Substitutions in an antibody Fv modelled against DNA polymerase IV

The target was DNA polymerase IV from Alteromonadales, possibly a single domain of it: MLLIKLDHYRNELLLNIGESEAYKELYVDSPELADELQPQYDNAKDNNTRILGKIRAIEGLLKQHEVLKQM

The starting design was an antibody Fv: VH: QVQLQESGPGLVKPSETLSLTCTVSGGSIESNLWSWVRQPPGKGLEWIGYILFAELGTYNPSLKSRLTISVDMSKSQFSLTLSSATAADTAVYYCARLSFKGGKPVIKYWGQGTLVTVSS VL: DIVMTQSPLSLPVTPGEPASISCRSSQSRPPNNGKPFLAWYLQKPGQSPQLLIYLVSKRLSGVPDRFSGSGSGTDFTLKISRVEAEDVGVYYCMQLHGSLITFGQGTRLEIK

Backbone model:
């Protein structure tokens, strides 16, 4: 269960990083869109941080569960 | 342009830890995915793992129990350690940077590779 | 676990003739964003691998148009319409499954 969620969020993080990089590429290609692209880029970066937080939380639970099993 | 250079011992004894370092120049290390790939002599490519944000490592399941990838931001380096080395770990080791094309990761930047031999 | 199986493993070709390399994934994946992920690499003798094709069919800038990629589901193909001497080397397919990267075992292309 937790390992499946962890794999899902790791994949989601890769995809969302790809999205944020795509917004950077669009800005280089079309600087006149900067005002429209900046909020999208910022939102994608915020999502990266959120997903990373979910991964850290799951990894912490897996480590705690491993320790409790050994006691 | 981003340049990657592997360094480390070319010979490792069985049961010891294989350790390599990749020095990154011409770019920032903080915000990218950094990867290791290996190729046993005369054989195909095997992905080892990558690390993101200097802390989030994702590893090939066949190696995961022996494997650590880490980043030293102050030196612009990332490293590979593989514990309990055996002859099966003899390979050319490449460090690499992932890039995104069409929103998907690809390996565009490769180091030149360094041979590590695990032998008595 | 995903296994990427390439065929043939060895491909001798007469210069000027076409070549075709197959890559099969052991497990089908739904397309992410409607664009399945599959990449092709060439490793020329004595060199590091180089990216040729990404997103199944997209050529990287600078890759000749004699290279084309296709496929869907579990079956993917790299075609070279007319093989040249500079095309010699080992071709690898690569797929992302979840967060994991897997290479095929390689196809060695040689000139007869």
């Amino acid at each position: 269960m937790l390992l499946i969620k962890l794999d899902h969020y790791r994949n989601e993080l890769l995809l969302n990083i790809g999205e944020s990089e795509a917004y950077k590429e669009l800005y280089v290609d079309s600087p006149e869109l900067a005002d429209e692209l900046q909020p999208q880029y910022d939102n994608a970066k915020d999502n990266n941080t959120r997903i990373l937080g979910k991964i850290r939380a799951i990894e912490g639970l897996l480590k705690q569960h491993e320790v409790l099993k050994q006691m | 342009q981003v340049q990657l250079q592997e360094s480390g011992p070319g010979l490792v004894k069985p049961s010891e830890t294989l350790s390599l370092t990749c020095t990154v120049s011409g770019g920032s290390i903080e915000s990218n995915l950094w990867s290791w790939v290996r190729q046993p002599p005369g054989k195909g490519l095997e992905w080892i793992g990558y690390i993101l944000f200097a802390e989030l490592g994702t590893y090939n399941p066949s190696l995961k129990s022996r494997l650590t990838i880490s980043v030293d931001m102050s030196k612009s380096q990332f490293s590979l350690t593989l514990s309990s080395a055996t002859a099966a770990d003899t390979a050319v080791y490449y460090c690499a940077r992932l890039s995104f094309k069409g929103g998907k990761p690809v390996i565009k930047y490769w180091g030149q590779g360094t041979l590590v031999t695990v032998s008595s | 676990d995903i296994v990427m199986t390439q065929s043939p493993l060895s491909l001798p070709v007469t210069p000027g003739e076409p070549a075709s390399i197959s890559c099969r994934s052991s497990q089908s994946r739904p397309p992410n964003n409607g664009k399945p992920f599959l990449a092709w690499y060439l490793q020329k003798p004595g060199q590091s691998p180089q990216l040729l094709i990404y997103l199944v069919s997209k050529r990287l800038s600078g890759v000749p148009d004699r290279f084309s990629g296709s496929g869907s589901g579990t079956d993917f193909t790299l075609k070279i319409s007319r093989v040249e001497a500079e095309d010699v080397g080992v071709y690898y397919c690569m797929q992302l499954h979840g967060s994991l990267i897997t290479f095929g075992q390689g196809t060695r292309l040689e000139i007869k």

Binding was judged from predicted interfaces, so all structures and outcomes here were computed, not measured. Residues are numbered sequentially along each chain. HC and LC mark the binder's heavy and light chains, and unmarked residues are the target's.

The Fv began against a helical surface. From CDR-H2, HC Tyr50 lay on Leu14, HC Leu52 on Leu13 and Ile17, and HC Leu56 on Arg10 and Ile55. HC Glu55 formed a salt bridge with Arg56, while HC Thr58 and the backbone of HC Gly57 hydrogen-bonded to Arg10. From CDR-H3, HC Phe100 covered Leu14, Ile17, Gly18 and Glu21, and HC Lys104 reached Leu15. From CDR-L3, LC Leu96 met Leu14 and LC Ser99 met Arg10. Each trial was built on and compared with the best design so far, the incumbent.

The first trial combined HC Leu52Asn, HC Glu55Arg and LC Asn32Ser. Due to these substitutions, the predicted interaction was undermined. The variant could not be placed reliably. Putting an amide beside Leu13 and Ile17, or a positive charge beside Arg56, could have been responsible, whereas LC Asn32 had held no stable contact. The individual effects were not separated.

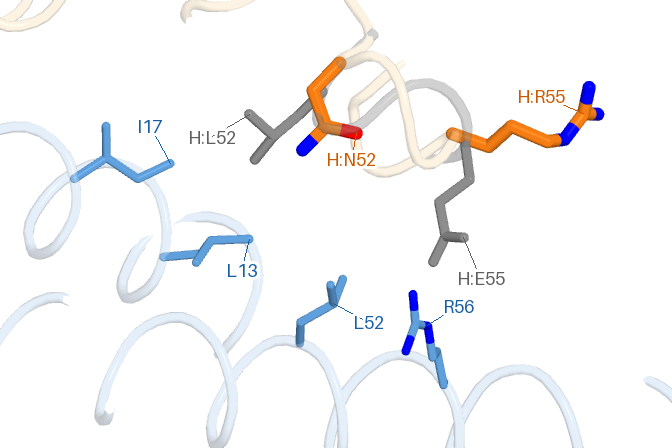
HC Leu52Asn and HC Glu55Arg, overlaid on the earlier pose near target Leu13, Ile17, Leu52 and Arg56, with old side chains gray, new ones orange and target residues blue. These views use one predicted model apiece and draw its polar contacts as dashes; the text follows the consensus of the predictions, so the two can differ.

The HC Leu56Ala variant was predicted to gain affinity, and became the incumbent. Alanine gave up the leucine's contacts with Arg10 and Ile55 and only grazed the target's Leu13 and Leu52. However, HC Leu52 now reached Leu14, HC Phe53 reached Asn48, and HC Glu55 met the target's Leu52. Removing bulk may have let the rest of CDR-H2 settle closer.

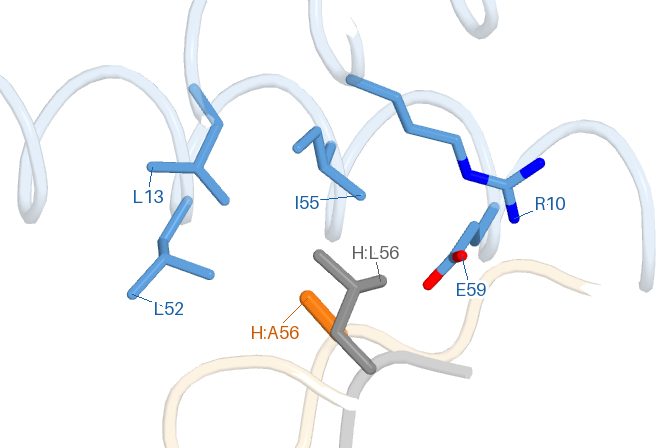
HC Leu56Ala with target Arg10, Leu13, Leu52, Ile55 and Glu59.

Next, HC Phe100Tyr left predicted affinity about the same, and the incumbent stayed. Tyrosine kept the ring's contacts and added a hydrogen bond to the Leu14 backbone, while HC Phe53 lost Asn48. The new bond may merely have repaid the cost of taking a hydroxyl out of water.

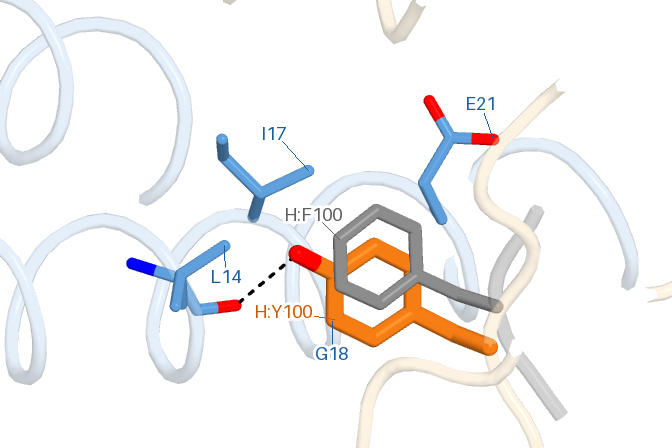
HC Phe100Tyr with target Leu14, Ile17, Gly18 and Glu21.

LC Gly98Asn probably left the binder holding the target less tightly, according to the prediction, and was dropped. The glycine backbone had hydrogen-bonded to Asn11, which the asparagine only brushed. HC Thr58 also lost its hold on Arg10, and HC Phe53 left the target's Leu52. A side chain at this point in CDR-L3 may have shifted the whole Fv.

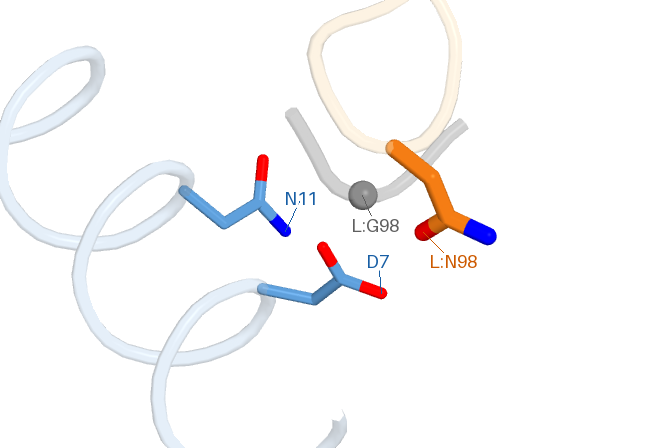
LC Gly98Asn with target Asp7 and Asn11.

Due to HC Leu33Phe, in CDR-H1, the modelled interaction was reinforced, and the substitution was carried forward. Leucine had touched only Ile17, while phenylalanine extended to Glu21. The broader ring presumably covered more of the helix. That apparently outweighed the loss of HC Leu52 against Leu14, HC Thr58 packing against Arg10, and the LC Gly98 bond to Asn11.

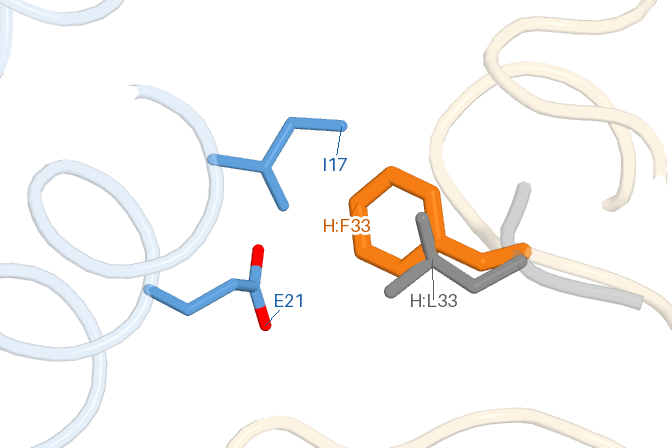
HC Leu33Phe with target Ile17 and Glu21.

The HC Phe100Tyr variant, rebuilt on this incumbent, was expected to lose affinity and was set aside. The ring kept its neighbours, and the bond to the Leu14 backbone formed again. HC Thr58 even regained packing against Arg10, and LC Ser99 bonded to Asp7. These contacts did not explain the decline.

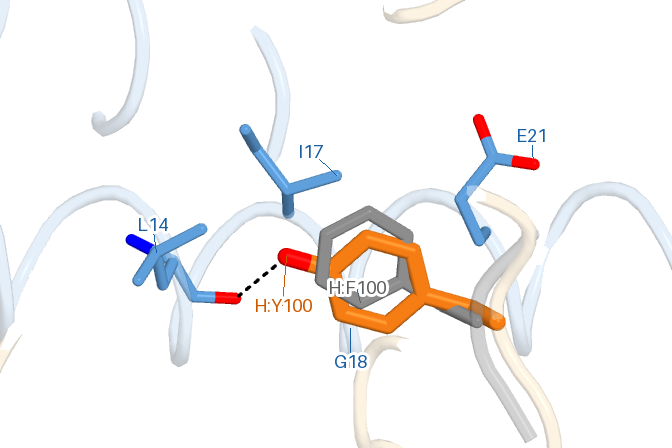
HC Phe100Tyr with target Leu14, Ile17, Gly18 and Glu21.

The HC Phe53Asn substitution severely compromised predicted affinity and was discarded. Phenylalanine had bridged Ile17 and the target's Asn48 and Leu52, whereas asparagine scarcely reached Ile17. A new contact between HC Pro105 and Leu14 did not compensate. The short polar side chain likely left a largely hydrophobic patch uncovered.

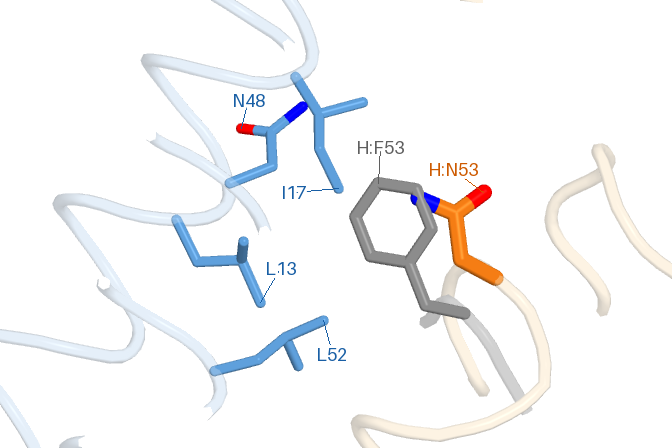
HC Phe53Asn with target Leu13, Ile17, Asn48 and Leu52.

With HC Glu55His, the prediction was for looser binding, so glutamate stayed. Histidine still lay against the target's Leu52 and Arg56, but the salt bridge was gone, and HC Phe53 slipped off the target's Leu52. A mostly neutral ring seemed a poor replacement for a negative charge opposite arginine.

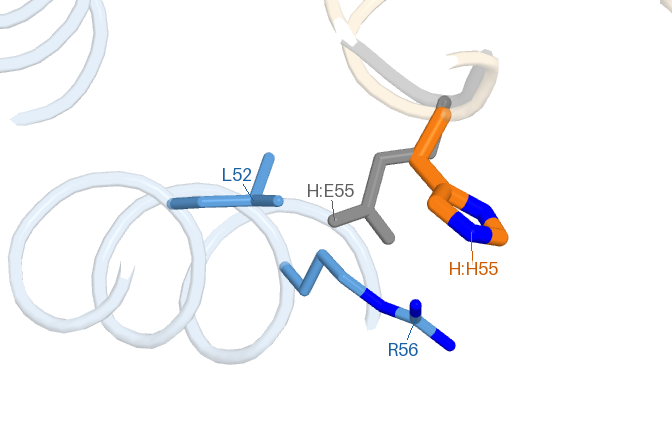
HC Glu55His with target Leu52 and Arg56.

Due to HC Phe33Met, the computed interaction was weakened, and the incumbent stood. Methionine touched Leu14 instead of Ile17 and Glu21. Hydrophobicity alone appeared insufficient here, perhaps because a flexible chain could not reproduce the flat surface of the ring.

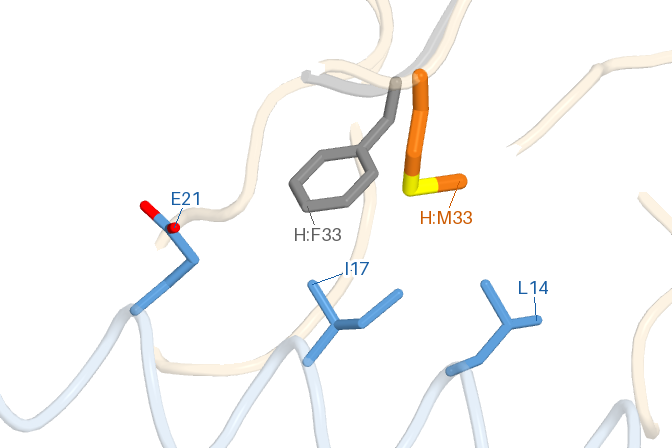
HC Phe33Met with target Leu14, Ile17 and Glu21.

The variant combining HC Phe53Asn, HC Phe100Tyr and LC Gly98Asn was predicted to lose a great deal of affinity and was not kept. No dependable binding arrangement emerged, so its contacts could not be read. None of these substitutions had helped alone. Losing the HC Phe53 ring was a plausible main cause, given its earlier effect, but this trial could not apportion the loss.

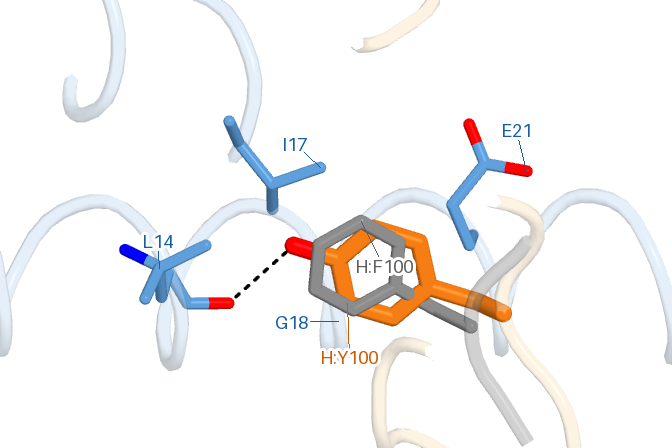
HC Phe100Tyr, one of the combined substitutions, with target Leu14, Ile17, Gly18 and Glu21.

The LC Ser99Met substitution sharply reduced predicted affinity and was rejected. In the incumbent, the serine had made a backbone hydrogen bond with Asn11. Methionine instead spread across Asp7, Arg10, Asn11 and Leu14, and HC Tyr50 lost Leu14. The long nonpolar chain may have crowded a mostly polar patch and displaced more useful packing.

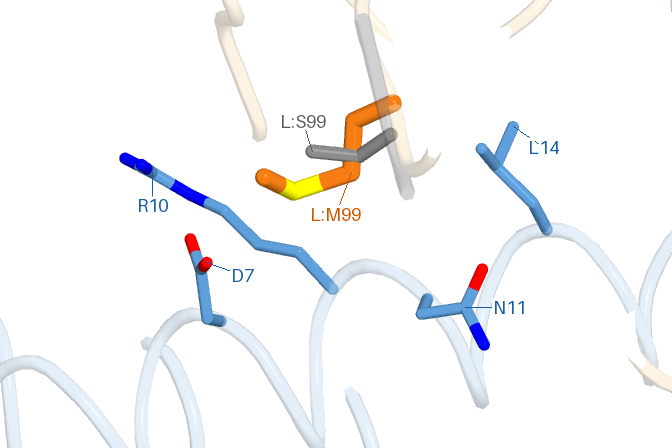
LC Ser99Met with target Asp7, Arg10, Asn11 and Leu14.

HC Tyr50Trp left the binder holding the target far less tightly in the model, and tyrosine was retained. Both rings rested on Leu14, but with tryptophan HC Pro105 also met Leu14 and HC Phe33 lost Glu21. The larger indole may have disturbed the surrounding fit, although the contact changes were modest for such a fall.

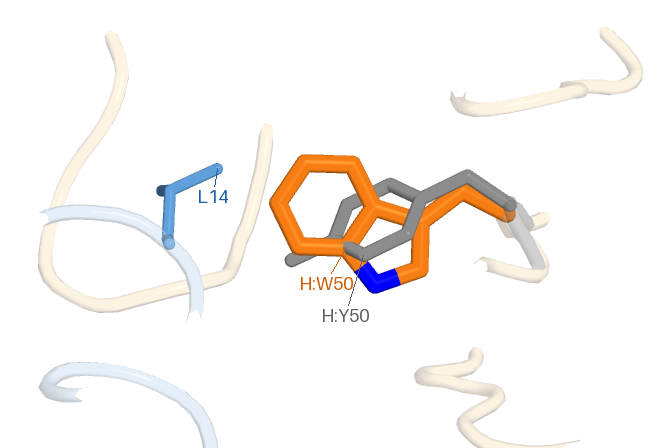
HC Tyr50Trp with target Leu14.

Due to HC Asn32Gly, HC Gly57Thr and LC Pro30Gln together, the predicted interaction was strengthened, and this variant became the incumbent. Neither HC position 32 nor LC position 30 had a lasting target contact before or after, and HC Thr57 kept the glycine's backbone bond to Arg10. The contacts offered no explanation. Altered loop shape or flexibility was possible, but no single substitution could be credited.

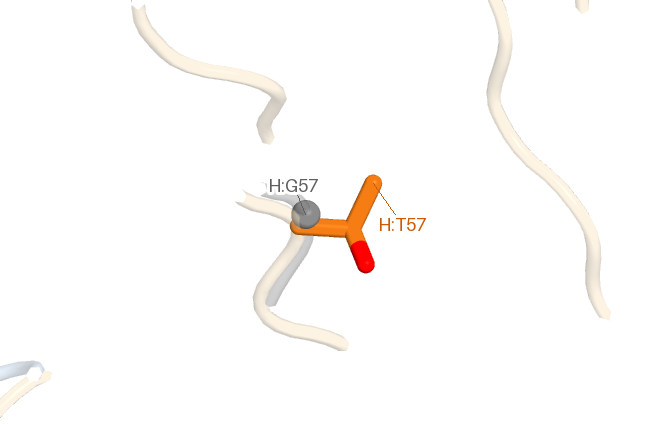
HC Gly57Thr, with no target residue near enough to be drawn.

On this background, the HC Phe100Tyr variant was predicted to lose affinity and was left behind. Tyrosine bonded to the Leu14 backbone and covered Ile17, Gly18 and Glu21, but no longer packed against Leu14. Across the backgrounds tested, the hydroxyl never brought a net benefit, suggesting that this site mainly rewarded the ring.

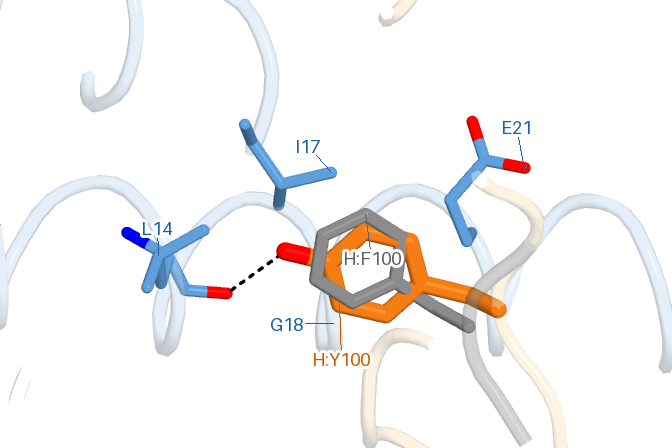
HC Phe100Tyr with target Leu14, Ile17, Gly18 and Glu21.

The reversion HC Phe33Leu compromised computed affinity, so phenylalanine remained. Leucine held Ile17 but fell short of Glu21, and HC Leu52 lost Ile17. This agreed with the earlier inference that the ring's reach mattered.

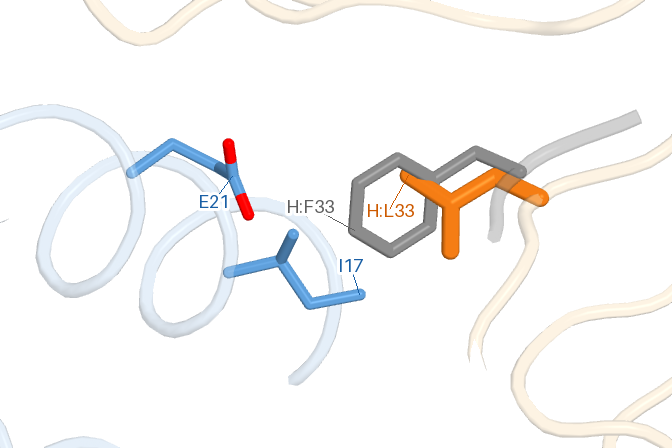
HC Phe33Leu with target Ile17 and Glu21.

The best design overall carried HC Asn32Gly, HC Leu33Phe, HC Leu56Ala, HC Gly57Thr and LC Pro30Gln: VH: QVQLQESGPGLVKPSETLSLTCTVSGGSIESGFWSWVRQPPGKGLEWIGYILFAEATTYNPSLKSRLTISVDMSKSQFSLTLSSATAADTAVYYCARLSFKGGKPVIKYWGQGTLVTVSS VL: DIVMTQSPLSLPVTPGEPASISCRSSQSRQPNNGKPFLAWYLQKPGQSPQLLIYLVSKRLSGVPDRFSGSGSGTDFTLKISRVEAEDVGVYYCMQLHGSLITFGQGTRLEIK

Its interface was modelled with confidence, and its predicted binding was far better than the starting design's. Around the hydrophobic centre, HC Lys101 formed a salt bridge with Glu25, and LC Asn32 lay against Leu15.

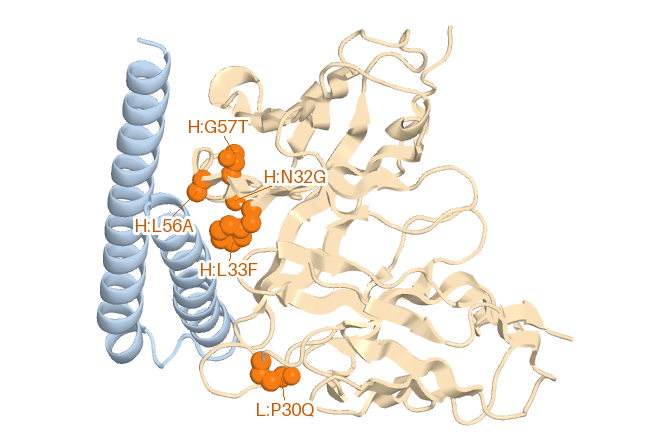
The final complex, with the target pale blue, the binder pale orange and side chains that differ from the start as orange spheres.

The predictions favored close hydrophobic coverage of the target's Leu13, Leu14 and Ile17, extending toward Glu21, Asn48 and Leu52. Phenylalanine was preferred at HC 33, 53 and 100, and tyrosine at HC 50, supported by HC Leu52 and LC Leu96. At the edges, they favored glutamate at HC 55 opposite Arg56 and small residues at HC 56, LC 98 and LC 99, while the HC 57 backbone bond to Arg10 persisted. They argued against extra bulk at HC 50 or those small positions, a short polar residue at HC 53, leucine or methionine at HC 33, and giving up the negative charge at HC 55. An added hydrogen bond or a wider spread of contacts did not by itself bring better predicted binding.